Student: What surface does this nanobody cover? Its target is a DinB family protein from an unclassified Hymenobacter.

The target sequence, possibly one domain of the protein, is: MNHEKTIVDLILSQFEGKVQQTTAVFTALGAEAAQVPVAPDRNTVGYLLGHLVAVHDKLLEGLSLGERLHPEWDGLFLAPQQAGAAYPPYQELLAAWQQVNAALVAGFATLSVADWLTKHAYVSDADFAHEPHRNKLNLLLSRTGHLFHHGGQLALVKR

The starting nanobody is: QVQLQESGGGLVQAGGSLRLSCTASGRTFSINAMGWFRQAPGKDREFVAAIDWDDGIADNAGSVKGRFTISRDNAKNTVYLQMNSLKPEDTAVYYCAAGGGYGWDEEGNYNYWGQGTQVTVSS

Computed backbone of the complex, before any changes:
Amino acid sequence: MNHEKTIVDLILSQFEGKVQQTTAVFTALGAEAAQVPVAPDRNTVGYLLGHLVAVHDKLLEGLSLGERLHPEWDGLFLAPQQAGAAYPPYQELLAAWQQVNAALVAGFATLSVADWLTKHAYVSDADFAHEPHRNKLNLLLSRTGHLFHHGGQLALVKR
Amino acid sequence: QVQLQESGGGLVQAGGSLRLSCTASGRTFSINAMGWFRQAPGKDREFVAAIDWDDGIADNAGSVKGRFTISRDNAKNTVYLQMNSLKPEDTAVYYCAAGGGYGWDEEGNYNYWGQGTQVTVSS
Repeated sequence: MNHEKTIVDLILSQFEGKVQQTTAVFTALGAEAAQVPVAPDRNTVGYLLGHLVAVHDKLLEGLSLGERLHPEWDGLFLAPQQAGAAYPPYQELLAAWQQVNAALVAGFATLSVADWLTKHAYVSDADFAHEPHRNKLNLLLSRTGHLFHHGGQLALVKR
Repeated sequence: QVQLQESGGGLVQAGGSLRLSCTASGRTFSINAMGWFRQAPGKDREFVAAIDWDDGIADNAGSVKGRFTISRDNAKNTVYLQMNSLKPEDTAVYYCAAGGGYGWDEEGNYNYWGQGTQVTVSS
């Protein structure tokens, strides 16, 4: 029994499963929900879709799994929601969400168990020597938690 | 299992500057983001700024954008809030928080909180 492979596979399954669930939620909500806030004075469904695209697109870079697909969106979606900002249409964001996550999942298949325990792109060699928990698997786990967090917000949106 | 210690608060005249620091100790491997919230008397606690511990992406609440800058020193497990062009409405207790990444303005995403440091801006 390879315990490290089992641990990695469990974490990957949580991320992939939540991506599928979140995609279904955004699809069911549709473009007509784009301006609906998840709660009073909170982010809209459309903003959260773009935000999740940008976070997962940046994760491609963090895991060294390829070029960013939508780096032009960082200013819009890796910053707090801004009234009057010109956001891309919901259906464009949903297509990008599926594109980015497909690239991530394909990239996961290229990483061995040992690769997951190497440093992620945002930590220096010097810092990693002191903080070996700053590896690719920990980064994926952090972003999985982030996805679950927003999934909980989205689950409360009335249809 | 994570302790947060704020410092740098105090009294300053409007238009002045302060720099807050927050140092994390204990089981810091559980930190994916750090941030600052503030609470003025009689008001709800509100988001000020946050920074992701892994990729360093940061942002601020709209009310402080352009005036406050969050930064980090990972080797010291410390986050800083540089506060410039201070206004009387910035008067509050400032709380350091630590928790999950990209939690931004969500208090529920932060698992650990400091005791707070008072910032008072006189007119």

Tutor: It covers several helices and their adjoining loops, a surface rich in histidine and arginine with some nonpolar side chains between. All structures and outcomes here are computed by a structural model, so they are plausible but untested. Numbering runs sequentially along each chain and follows no antibody scheme.

Student: The first step is E106V in the binder's CDR3. What happens?

Tutor: E106 hydrogen bonds to target Q153. The mutation comes out behind the starting design in the prediction. Valine finds no stable contact, and binder Y102 leaves target V55 and R143 for G145. Both the lost bond and that shift may contribute.

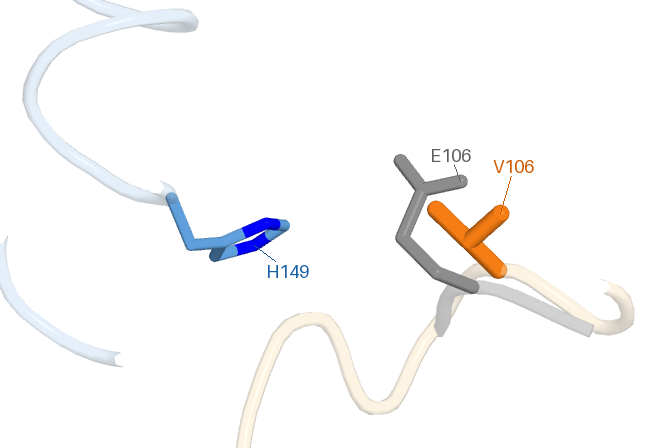
E106V near target H149, with the old binder laid onto the new pose, the old side chain gray, the new one orange and the target blue. In every panel, a dashed line is a polar contact in that particular model; the description keeps to bonds found in a majority of the models.

Student: What about D59G together with E106V?

Tutor: D59, in CDR2, rests against target A79 and P80, while E106 bonds to Q153. The prediction puts this pair far behind the start. Neither replacement holds a contact, and binder Y102 again leaves target V55 and R143, suggesting a disturbance beyond the mutated sites.

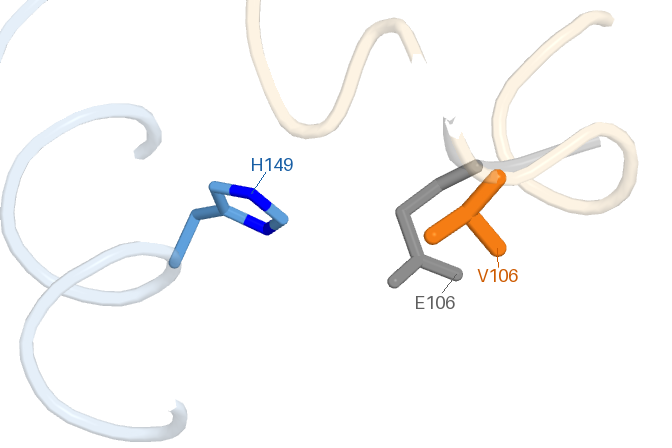
E106V near target H149, with the old binder laid onto the new pose.

Student: And D54S with I57W, both in CDR2?

Tutor: D54 forms salt bridges with target R134 and R143, hydrogen bonds to H120 and touches L139. Binder I57 leans on target K58. This step comes out far behind, with no reliable placement of the binder. Removing a negative charge beside two arginines could be responsible, as could the bulky tryptophan.

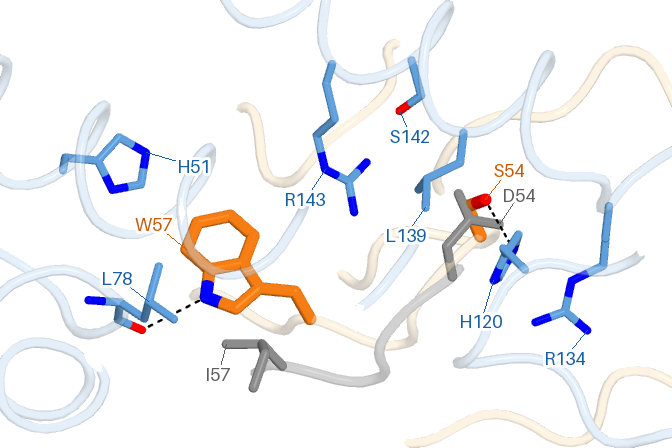
D54S and I57W, with target residues including H120, R134, L139 and R143.

Student: How does E106V fare alongside N111Q?

Tutor: E106 has its bond to target Q153, whereas N111, also in CDR3, has no lasting contact. The pair lands far behind the start in the prediction. The binder's position is too uncertain for contacts to explain why.

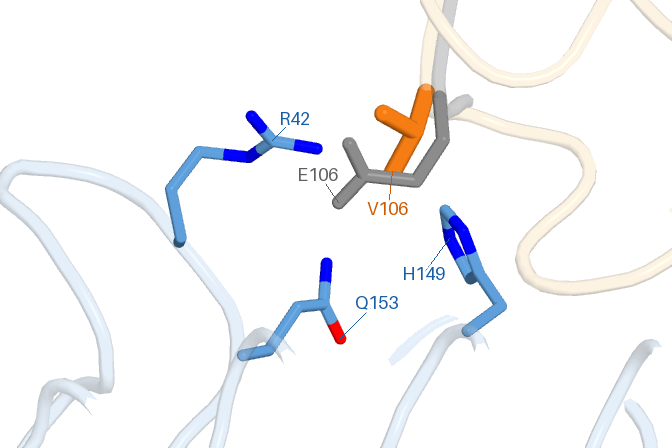
E106V laid onto the earlier design's pose, near target R42, H149 and Q153.

Student: What do I57A and D59G do together?

Tutor: They trim the CDR2 side chains that meet target K58, A79 and P80. This comes out ahead in the prediction and becomes the best design so far. A57 only grazes target L78, G59 just brushes P80, and binder W104 gains contact with target A79. Smaller residues may let the binder settle against this target loop, though neither mutation can be credited alone.

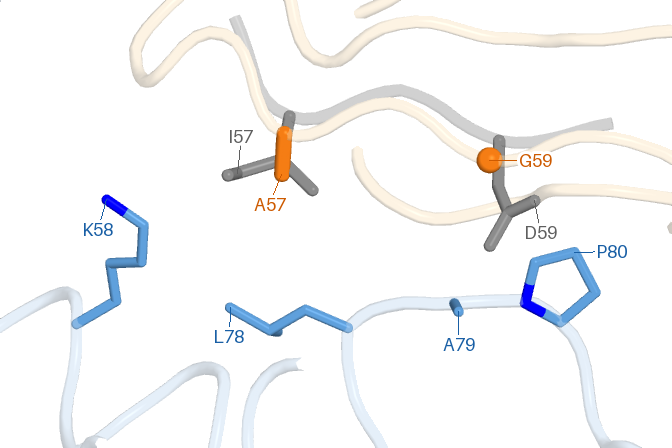
I57A and D59G beside target K58, L78, A79 and P80.

Student: With those two carried forward, what does E106V do?

Tutor: In this design, E106 makes a salt bridge with target R42 and hydrogen bonds to H149 and Q153. Valine comes out ahead in the prediction and is kept. It lies against target R42, while binder D105 trades its salt bridge to R42 for a backbone hydrogen bond and gains a bond to target H149. Binder W104 also reaches target H51. Since the same mutation sets the starting design back, its value seems to depend on how the trimmed CDR2 lets CDR3 sit.

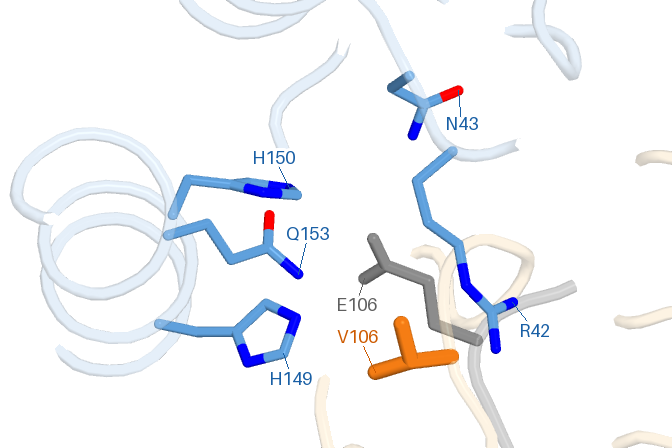
E106V among target R42, N43, H149, H150 and Q153.

Student: So the best design so far carries I57A, D59G and E106V. What if D55T and G59I are added?

Tutor: Binder D55 forms a salt bridge with target R143 and contacts K58 and Y122, while G59 hardly reaches target P80. The result falls far behind in the prediction, without a dependable pose. Lost charge or renewed bulk at position 59 might each be to blame.

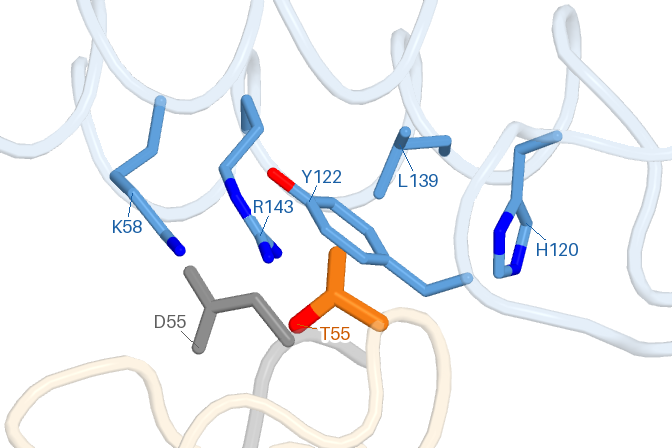
D55T with target K58, H120, Y122, L139 and R143.

Student: What about D105G in CDR3?

Tutor: D105 hydrogen bonds to target H149 and Q153, touches H150, and bonds to R42 through its backbone. Glycine comes out far behind the best design so far. It keeps none of those contacts, and binder W104 and N109 lose target H51 and H149, respectively. The aspartate probably anchors the loop, which glycine would also make more flexible.

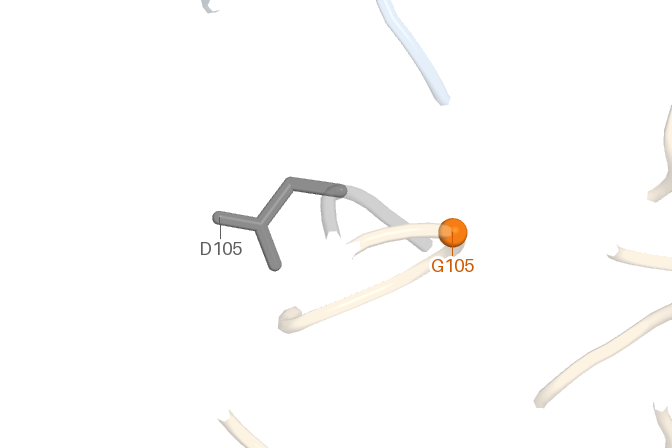
D105G, with the old binder laid onto the new pose and no target residue close enough to draw.

Student: And Y102F combined with D105L?

Tutor: Binder Y102 sits against target H51, V55, L78, R143 and H146 and hydrogen bonds to R143. D105 holds the polar network around target H149. In the prediction, the pair ends up far behind. F102 lies instead by target G145, H146 and H149, and L105 by P80. Removing polar groups from both sites seems to reposition the loop, but their shares cannot be separated.

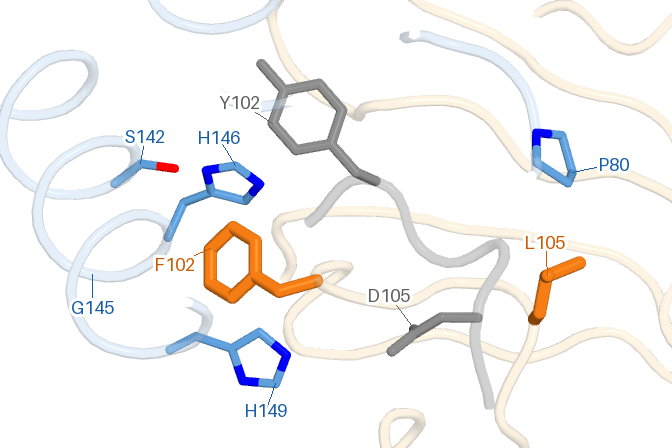
Y102F and D105L near target P80, S142, G145, H146 and H149, with the old binder laid onto the new pose.

Student: How does D55N do by itself?

Tutor: D55 lies against target K58 and Y122 and pairs with R143. Asparagine comes out far behind, and the prediction cannot place the binder with confidence. Because asparagine is nearly the same size but neutral, the negative charge is probably what matters here.

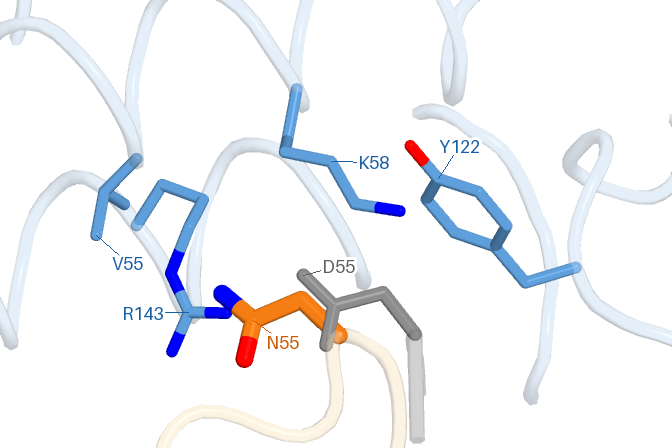
D55N beside target V55, K58, Y122 and R143.

Student: What happens with N109Y in CDR3?

Tutor: N109 touches target H149. This step comes out behind in the prediction. Tyrosine still touches H149, and binder D105 gains a salt bridge to target R42. However, binder D54 loses its bridge to target R143, and W104 loses target Y47 and H51. Accommodating the larger ring may nudge the rest of the interface.

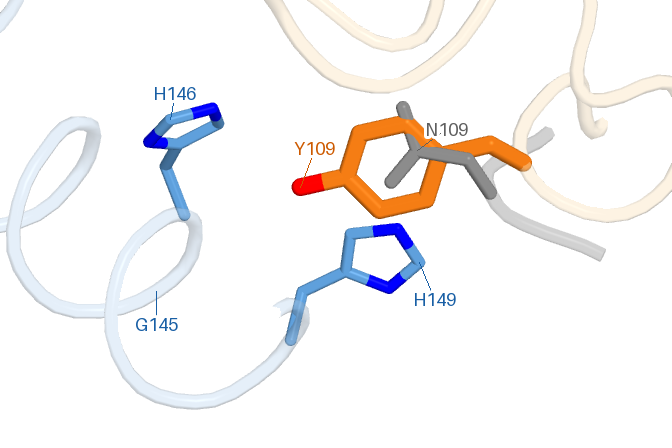
N109Y near target G145, H146 and H149.

Student: And Y102M?

Tutor: Y102 nestles among target H51, V55, L78 and H146, with its hydrogen bond to R143. The prediction leaves methionine far behind. Like phenylalanine earlier, it sits by target G145, H146 and H149, and the bonds from binder N32 to target S142 and from D54 to R143 disappear. Both replacements lack the hydroxyl, which suggests that this site wants a ring that can also hydrogen bond.

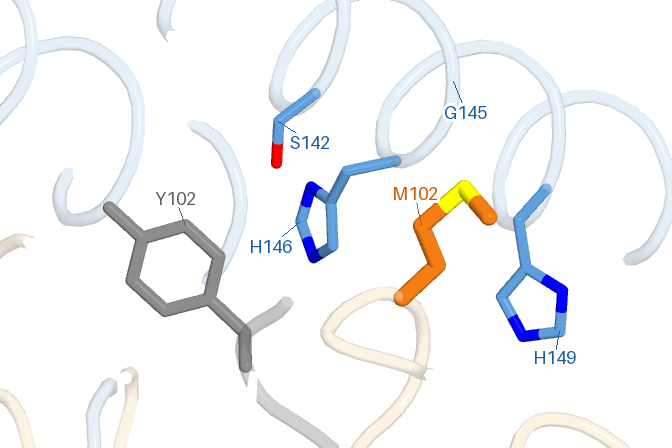
Y102M near target S142, G145, H146 and H149, with the old binder laid onto the new pose.

Student: What about F29Q with W104N?

Tutor: F29, in CDR1, rests on target H133. W104, in CDR3, hydrogen bonds to target Y47 and spreads across H51, L78, A79 and P80. Together the mutations come out far behind in the prediction. Q29 still meets H133, but N104 only skims L78. Losing the broad indole ring looks like the larger cost, although this step does not isolate it.

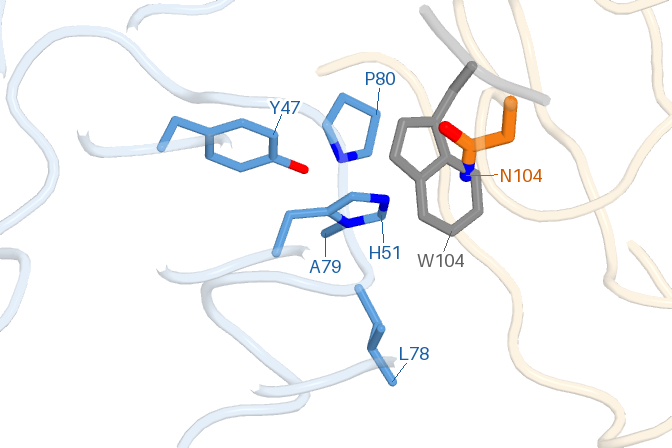
W104N with target Y47, H51, L78, A79 and P80.

Student: How do N32H and G59L fare?

Tutor: N32, in CDR1, hydrogen bonds to target S142, and G59 makes glancing contact with target P80. This pair is predicted to come out far behind. H32 keeps the bond and adds target N138, and L59 meets target A79 and P80, yet binder W104 loses target Y47, H51 and A79. Leucine may crowd the tryptophan, though histidine could contribute too. New contacts at a mutated site can come at the expense of others.

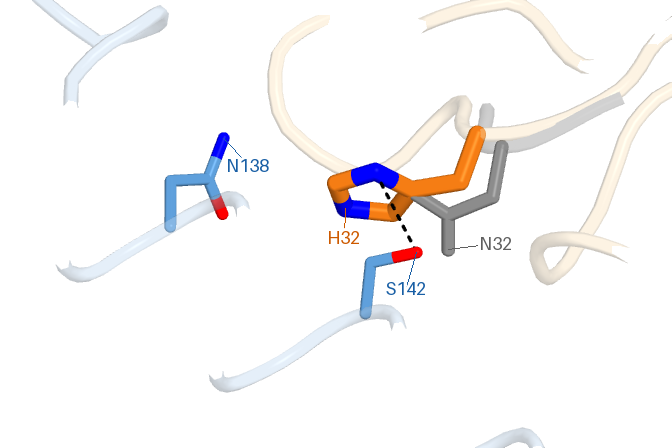
N32H beside target N138 and S142.

Student: What does D52E do in CDR2?

Tutor: D52 forms a salt bridge with target R143. Glutamate falls far behind in the prediction, and no trustworthy pose emerges. The charge is unchanged, so the likely problem is the extra methylene, which would displace the carboxylate within a close cluster of acids.

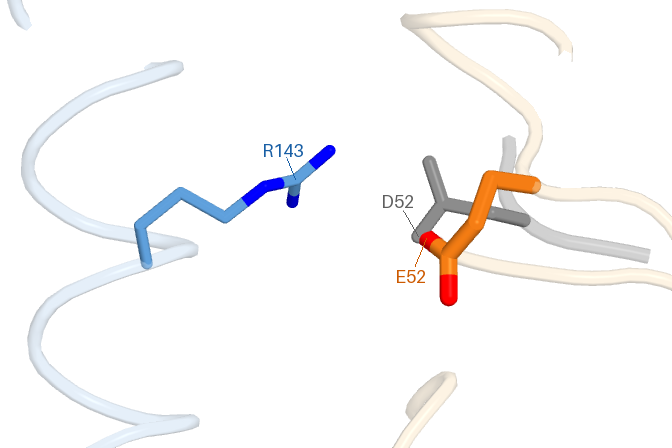
D52E beside target R143.

Student: And D54Y together with D105G?

Tutor: D54 bonds to target H120, touches L139 and pairs with R143, while D105 engages target R42, H149, H150 and Q153. The prediction places this step far behind the best design so far. Y54 hydrogen bonds to target N138 and lies along L139, S142 and R143, but cannot form a salt bridge. G105 has no stable contact, and binder V106 loses target R42. D105G alone is already far behind, so the tyrosine's own effect is unclear.

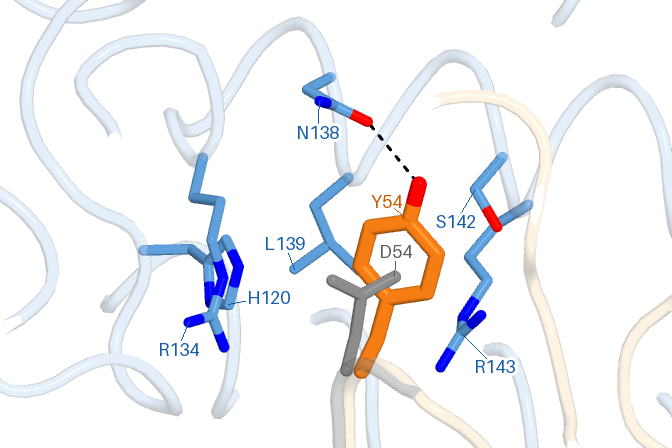
D54Y among target H120, R134, N138, L139, S142 and R143.

Student: Which design is best overall?

Tutor: The one carrying I57A, D59G and E106V. It comes out far ahead of the start in the prediction, with a confidently modelled interface.

Its sequence is: QVQLQESGGGLVQAGGSLRLSCTASGRTFSINAMGWFRQAPGKDREFVAAIDWDDGAAGNAGSVKGRFTISRDNAKNTVYLQMNSLKPEDTAVYYCAAGGGYGWDVEGNYNYWGQGTQVTVSS

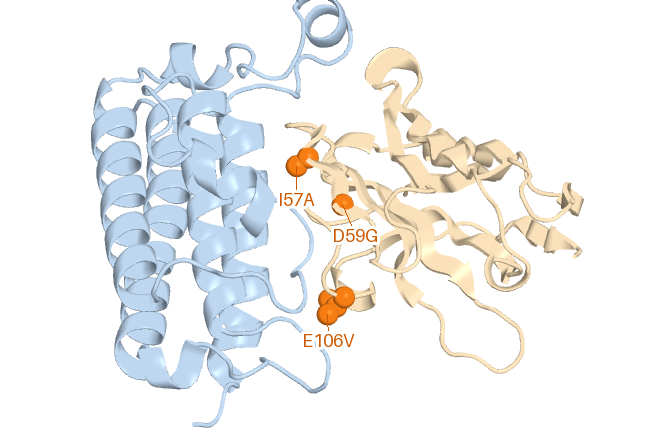
The whole final complex, with the target pale blue, the binder pale orange and the side chains that differ from the start as orange spheres.

Student: So what does this target want from a binder?

Tutor: The predictions favor short, acidic side chains at binder positions 52, 54 and 55, gathered around target R143. Length appears to matter at 52 and charge at 55, while the evidence for 54 comes only from paired mutations.

In CDR3, they favor tyrosine at 102 against target H51, V55 and R143, tryptophan at 104 spanning target Y47 and the L78 to P80 loop, and aspartate at 105 bonding to target H149 and Q153. Binder F29, N32 and N109 add contacts with target H133, S142 and H149, respectively.

They also favor small residues at binder positions 57 and 59 together, and valine at 106 only once both are present. They argue against neutralizing or lengthening the CDR2 acids, stripping CDR3 of those aromatic and polar anchors, or adding bulk at 59 or 109.